Designing a minibinder for a Collimonas DUF985 protein

The target, a DUF985 domain-containing protein from Collimonas: MIFYLLPAEAISSWHSLKDTREVFKQISGASLFIPKIDASGHWRSEEEASYENDVVIEKNKAAGFGDWFGAYPNGEYGLVTCECRGPFEFAKFKIATPENLSDFHRQNPERQHMIDKLAPKSS

The starting binder, 71 residues long: RRLRISPDMSPEEAAEELLRAIEQRDPEALREVARAMARHPSGAVVEVTVGGRRWRFEFAPDGPAIIFRER

Modelled complex:
Amino acid sequence: MIFYLLPAEAISSWHSLKDTREVFKQISGASLFIPKIDASGHWRSEEEASYENDVVIEKNKAAGFGDWFGAYPNGEYGLVTCECRGPFEFAKFKIATPENLSDFHRQNPERQHMIDKLAPKSS
Amino acid sequence: RRLRISPDMSPEEAAEELLRAIEQRDPEALREVARAMARHPSGAVVEVTVGGRRWRFEFAPDGPAIIFRER
């Protein structure tokens, strides 16, 4: 079990996990917003890890990479636990590329602000 | 108590203050740690023992997030 503390300006960039289920649970502070884009690049939802609602990132039923997701706090800071169920390996994690971001924008024109908010900082 | 992370405060001291704030359920102290790290990221990886329990902390080198777990 891993604890993750995010201040107000912190984000977790768009990324996806292969064959891995992850559970986010609020421990302290503000809730954590977790937007999701499906594996095809279409907006799915924005979920909230709160005292009353854990957020689950499900495994892809067809084996492979699941939903794209990121995170940001709904306030001054967020403290959550992150539990992964399934084998963890470096090859089971990917960060959204510029090509992925282009596809997200193309498929979800109404979501430009959120896609940009959680875009990875590197080049 | 004001928790501030500065060049004079060791990463181990910051980790202990964070664990104390969690144990005391002190959201003001948690906010101060988070804000201090956002302004002065250390990039440190430290291990501390509190109450016989060992913890590993990773302070993000280029961002404000803090990741930690019991060993």

The site centered on the target strand running from Ile2 to Leu6. The binder's third strand lay alongside it, with Ile66 and Phe68 making backbone hydrogen bonds to target Leu5 and Phe3. Two binder helices covered a mostly hydrophobic patch formed by target Leu5, Pro7, Tyr77 and Leu79, and binder Arg31 made a salt bridge with target Glu76. All structures and outcomes here are predictions, with no measurements behind them. Each variant was built from, and compared with, the best design so far, called the incumbent.

The first variant combined L30I, F68I and R69E, and ranked far lower than the start. On the binder's second helix, Ile30 still touched target Tyr77, but the pose shifted. Binder Ile68 met target Ile2 instead of Phe3 and Leu79, Glu69 bonded to the backbone of target Met1, and Ile66 lost its hold on target Leu5. The strand appeared to have slipped out of register.

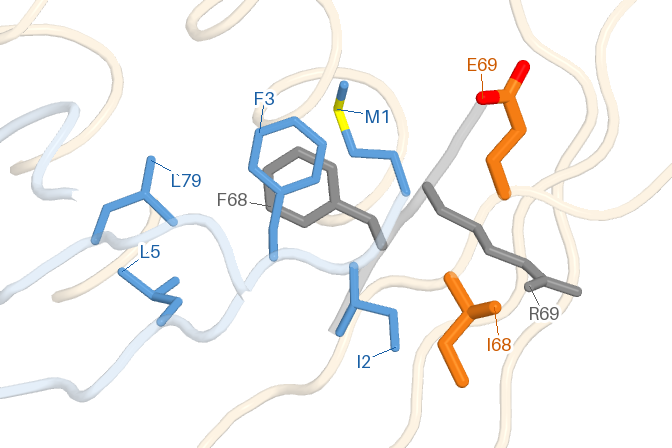
F68I and R69E near target Met1, Ile2 and Phe3, with old side chains gray, new ones orange and target residues blue. Dashes in these pictures mark polar contacts in a single prediction; the text goes by what most predictions agree on, which may be fewer bonds.

R31F with F68L was predicted to weaken binding sharply. No reliable pose emerged, so the new contacts are unknown. Phenylalanine at binder position 31 could not have kept the salt bridge to target Glu76, and leucine at 68 offered less surface to target Phe3 and Leu79.

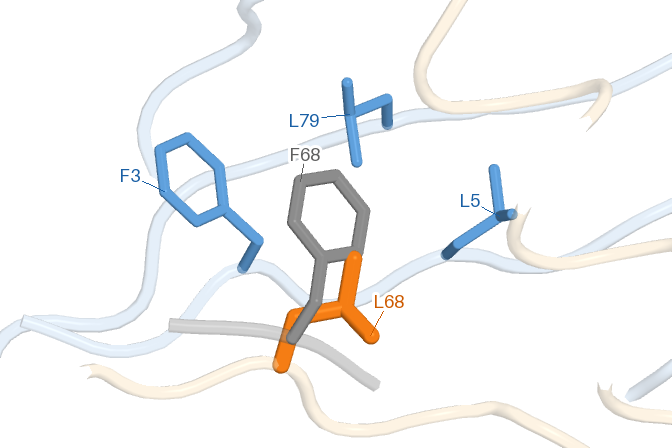
F68L beside target Phe3, Leu5 and Leu79.

Pairing R31E with I66Q also ranked far lower, and left the binder's placement uncertain. The first swap put a negative charge where the binder had faced the negative Glu76 of the target. The second put a polar amide where isoleucine had covered target Leu5. Either could have been costly.

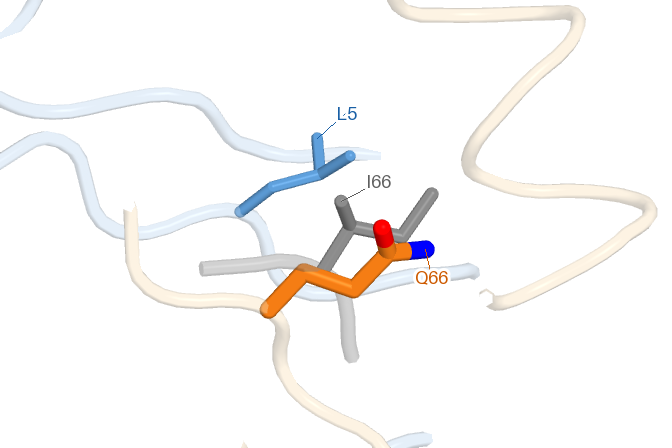
I66Q next to target Leu5.

L30A, F68V and R69L together weakened predicted binding greatly, with no dependable model of the complex. Alanine and valine are much smaller than the side chains they replaced, and may have left target Tyr77, Phe3 and Leu79 poorly covered.

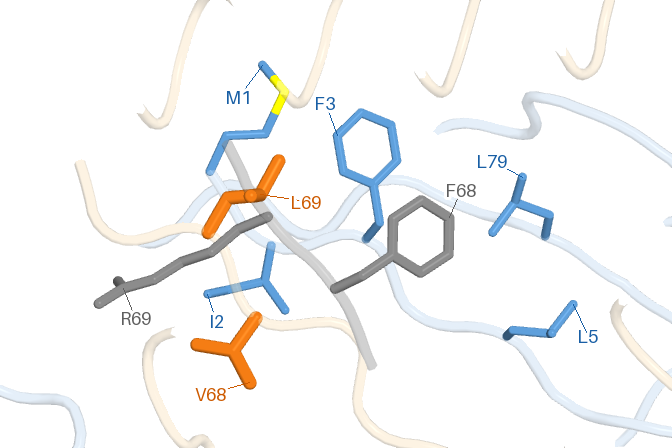
F68V and R69L with target Ile2, Phe3 and Leu79.

A65E and F68Y came next, and ranked far below the incumbent. Binder Ala65, in the loop before the third strand, had only grazed target Leu5. Tyrosine kept the ring at binder position 68 but added a hydroxyl, which is costly to bury without a partner. With no trustworthy pose, its effect could not be separated from that of the new charge.

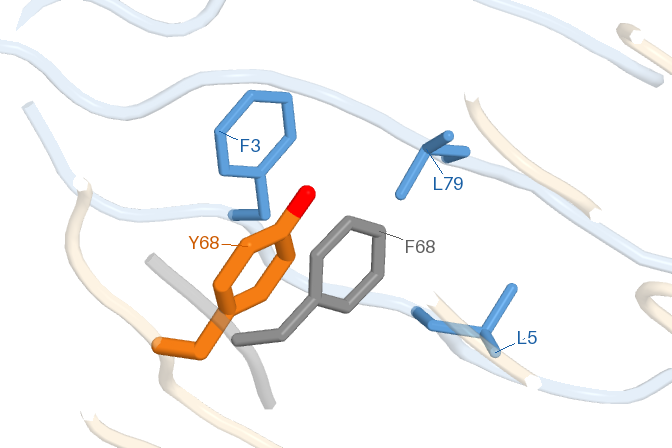
F68Y among target Phe3, Leu5 and Leu79.

Two binder loop swaps, P64D and A65I, were predicted to weaken binding substantially, and the binder found no clear position. Its Pro64 had rested against target Pro7 and Ala10, nonpolar neighbors that probably suited aspartate poorly. The branched isoleucine may also have crowded the loop.

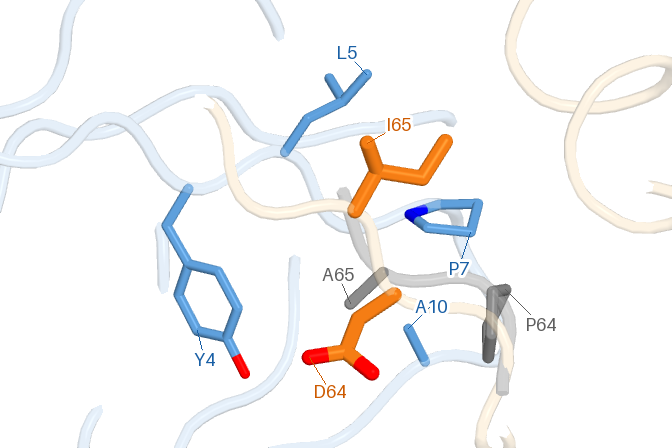
P64D and A65I laid onto the earlier pose, near target Tyr4, Leu5, Pro7 and Ala10.

The combination of P27H, D62E and P64G ranked higher, and all three swaps were carried forward. On the binder's second helix, Pro27 had only brushed target Tyr77. Histidine, whose ring can both donate and accept hydrogen bonds, bonded to target Ser28 and Tyr77 and lay against the serine. In the binder loop, Glu62 had no stable partner and Gly64 only skimmed target Pro7 and Ala10, while binder Ala34 lost contact with target Leu5. The histidine's bonds are a plausible source of the gain, though no variant isolated them.

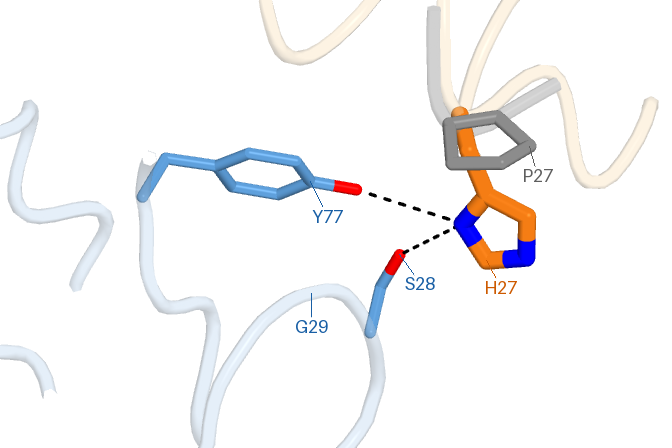
P27H with target Ser28, Gly29 and Tyr77.

On this new incumbent, L30T, F68W and R69K brought a steep fall in rank and no convincing pose. Tryptophan is aromatic, but its double ring may have been too large for the space by target Phe3 and Leu79. Threonine also offered target Tyr77 less hydrophobic surface than leucine had.

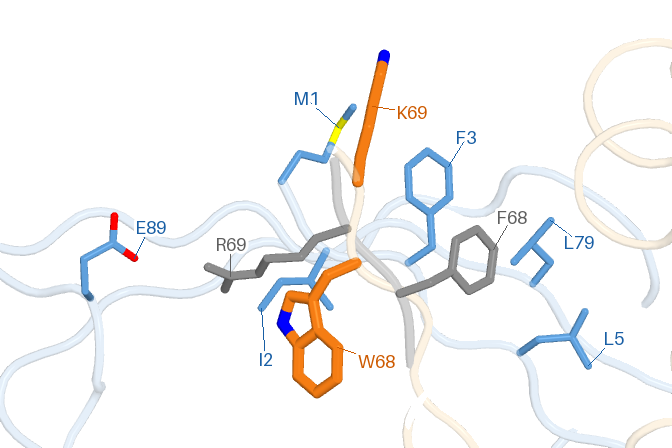
F68W and R69K laid onto the earlier pose, near target Ile2, Phe3, Leu79 and Glu89.

I22Q, L30V and E70D left predicted binding about unchanged, and were not kept. On the binder's first helix, Gln22 retained isoleucine's contact with target Leu79 and added a hydrogen bond to target Ser28, but binder His27 lost its own bond to that serine. Binder Val30 still touched target Tyr77, and binder position 70 stayed out of steady contact. The exchange at the serine may have canceled out, though new loop bonds to target Ile11 and Ser13 brought no evident benefit.

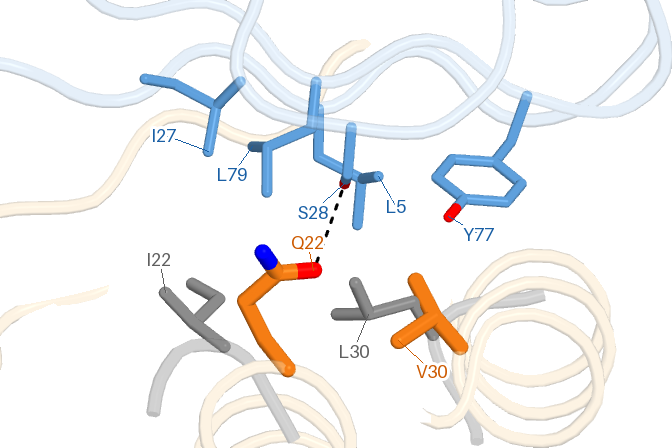
I22Q and L30V near target Ser28, Tyr77 and Leu79.

With W55L, F68A and R69Y, the design ranked far lower and could not be placed with confidence. Binder Trp55, on the second strand, and Phe68 had both pressed against target Phe3. Removing both rings probably stripped away packing that a tyrosine at binder position 69 could not replace.

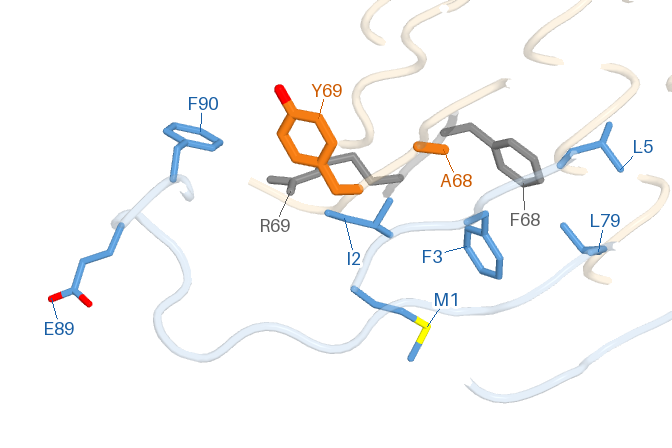
F68A and R69Y with target Ile2, Phe3, Leu79 and Phe90.

L30F plus E62Q was predicted to weaken binding markedly. Binder Phe30 reached target Leu5 and Leu79 as well as Tyr77, while binder Ile22 lost its contact with that same Leu79. Binder Gln62 made only glancing contacts, and Gly63 gained a backbone bond to target Ile11. The large ring may have crowded the helices, but the contacts do not readily explain so large a drop.

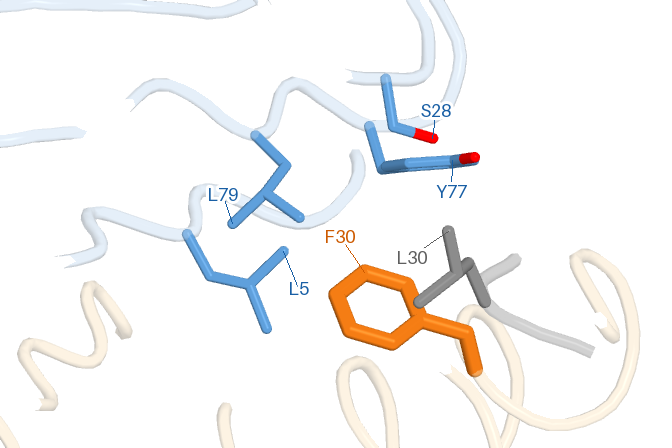
L30F among target Leu5, Ser28, Tyr77 and Leu79.

The variant carrying I22M and F68Q ranked far lower, without a credible pose. Both original binder residues had leaned on target Leu79. Methionine remains hydrophobic, so the polar glutamine seems the likelier mismatch, although neither was tested alone.

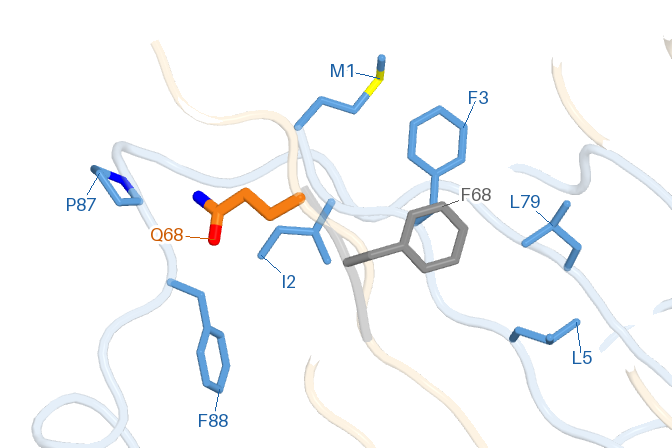
F68Q near target Phe3, Leu5, Leu79 and Phe88.

D26S, E62D and G64I produced a large loss in predicted binding. Binder position 26 had no steady contact before or after, and Asp62 only lightly touched the target. Binder Ile64 settled against target Leu6 in a shifted pose, where His27 lost its bond to target Ser28 and Ile66 lost both its bond and its packing with target Leu5. A branched residue in place of flexible glycine may have pulled the neighboring strand away.

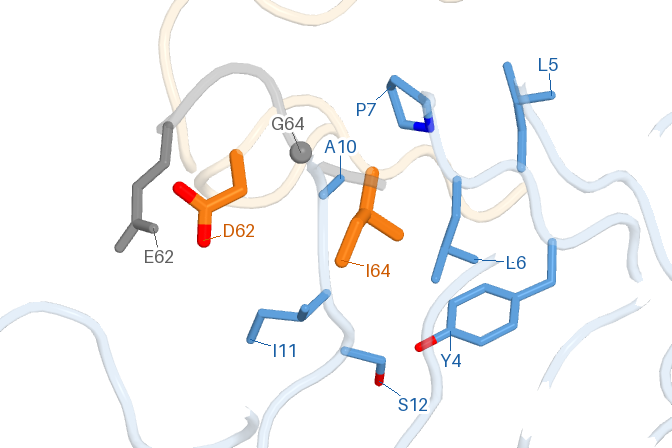
G64I and E62D beside target Leu6, Pro7, Ala10 and Ile11.

L30M with A38G was predicted to strengthen binding, and this variant became the incumbent. Both swaps lay on the binder's second helix. Met30 rested on target Ser28 rather than Tyr77, and Gly38 kept only a trace of alanine's contact with target Pro7. Binder Ala34 moved from target Pro7 to Leu5 and Tyr77, and binder Ile22 reached target Phe3. A flexible methionine and a smaller residue two turns along may together have let the helices sit more snugly.

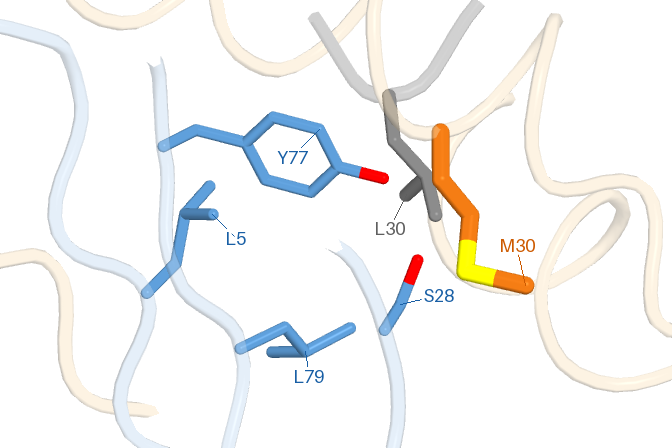
L30M with target Leu5, Ser28, Tyr77 and Leu79.

Adding R31F, G63L and F68Q sent the design far down the ranking, with its pose unresolved. In the incumbent, Arg31 paired with target Glu76, Gly63 made a backbone bond to target Ile11, and Phe68 covered target Phe3 and Leu79. The swaps removed a charge, loop flexibility and an aromatic ring at once, and any of these could have mattered.

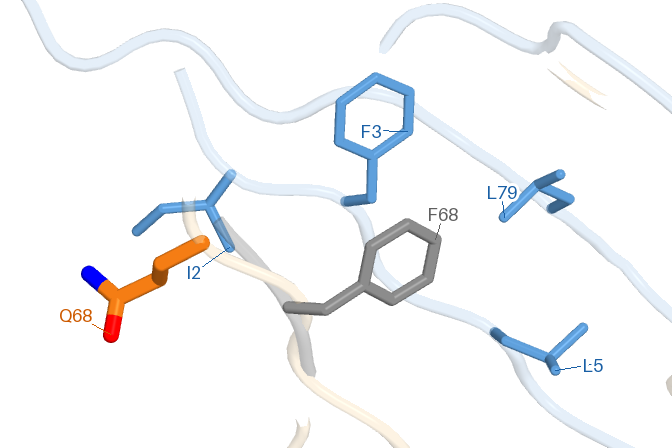
F68Q laid onto the earlier pose, beside target Ile2, Phe3, Leu5 and Leu79.

R35N, E62Q and I66Q were predicted to weaken binding severely. On the binder's second helix, Asn35 lost the salt bridge that Arg35 had made to target Glu76. Binder Glu62 had by now been lying against target Pro120 and Lys121, and glutamine kept only the lysine. Binder Gln66 left target Leu5 and Pro7 for Tyr4, and the backbone bonds to target Leu5 and Phe3 passed to binder Ala65 and Ile67. The strand had slid by one residue, perhaps to keep glutamine off the hydrophobic patch.

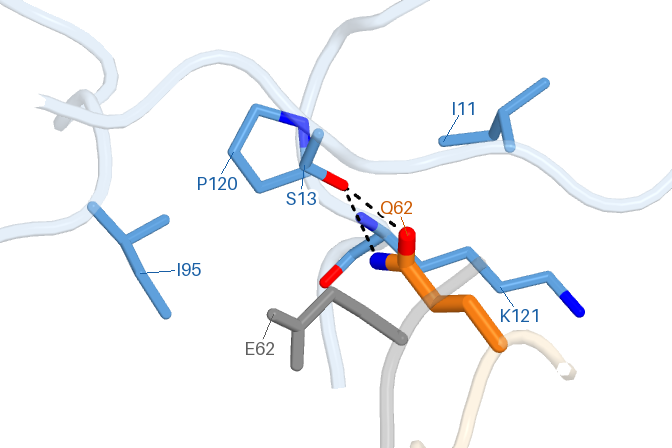
E62Q near target Ile11, Ser13, Pro120 and Lys121.

R35N, E62N and F68I ranked far lower too. Binder Asn35 made a hydrogen bond to target Glu76 in place of the salt bridge, and Asn62 left target Pro120 and Lys121 to bond with Ser13. Binder Ile68 kept its backbone bond and packing with target Phe3 but did not reach target Leu79. The new hydrogen bonds apparently could not make up for the lost charge pairing and packing.

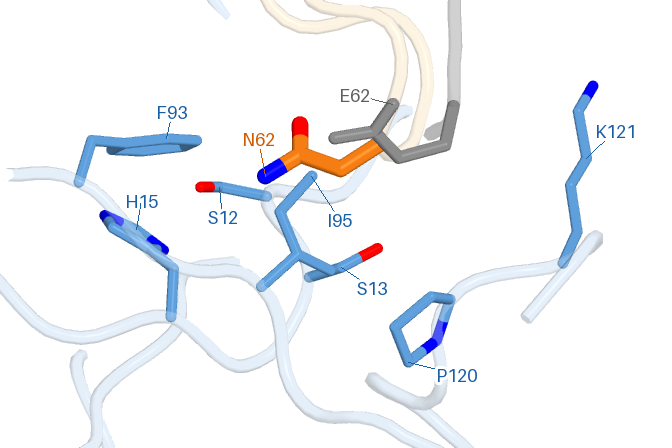
E62N near target Ser13, His15, Pro120 and Lys121.

The best design overall carried P27H, L30M, A38G, D62E and P64G. It ranked far higher than the start, and its interface was predicted with confidence.

Its sequence: RRLRISPDMSPEEAAEELLRAIEQRDHEAMREVARAMGRHPSGAVVEVTVGGRRWRFEFAPEGGAIIFRER

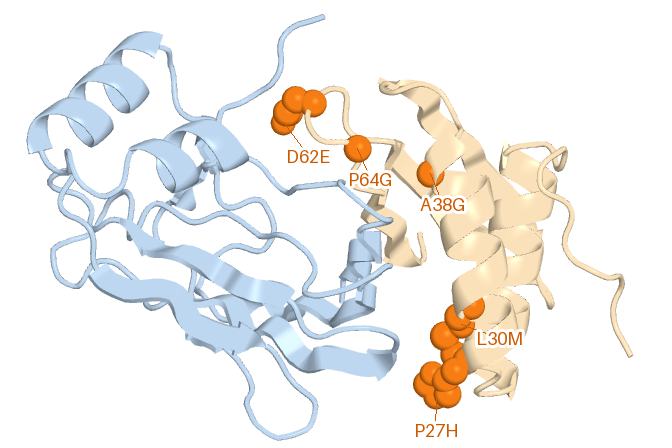
The whole final complex, with the target pale blue, the binder pale orange and side chains that differ from the start as orange spheres.

For this target, the predictions favor a binder strand paired in register with target Phe3 and Leu5, carrying hydrophobic Ile66 and aromatic Phe68. Every variant that replaced binder Phe68, whether with something smaller, larger or more polar, ranked far lower, as did both with Gln66, although all carried other swaps. Around that core, binder Trp55 and Ile22 helped cover target Phe3, while binder Ile67 and Arg69 met target Tyr4 and Ile2.

On the binder's second helix, the predictions favor a hydrogen-bonding histidine at 27 for target Ser28, arginines at 31 and 35 for target Glu76, and small residues at 34 and 38. Binder position 30 appeared to suit a moderate, nonaromatic hydrophobic side chain, with methionine in the best design. In the binder loop, they favor glutamate at 62 followed by two glycines. They argue against bulk at binder positions 63 to 65, a ring at 30, loss of the positive charges facing target Glu76, and any swap that moves the paired strand out of register.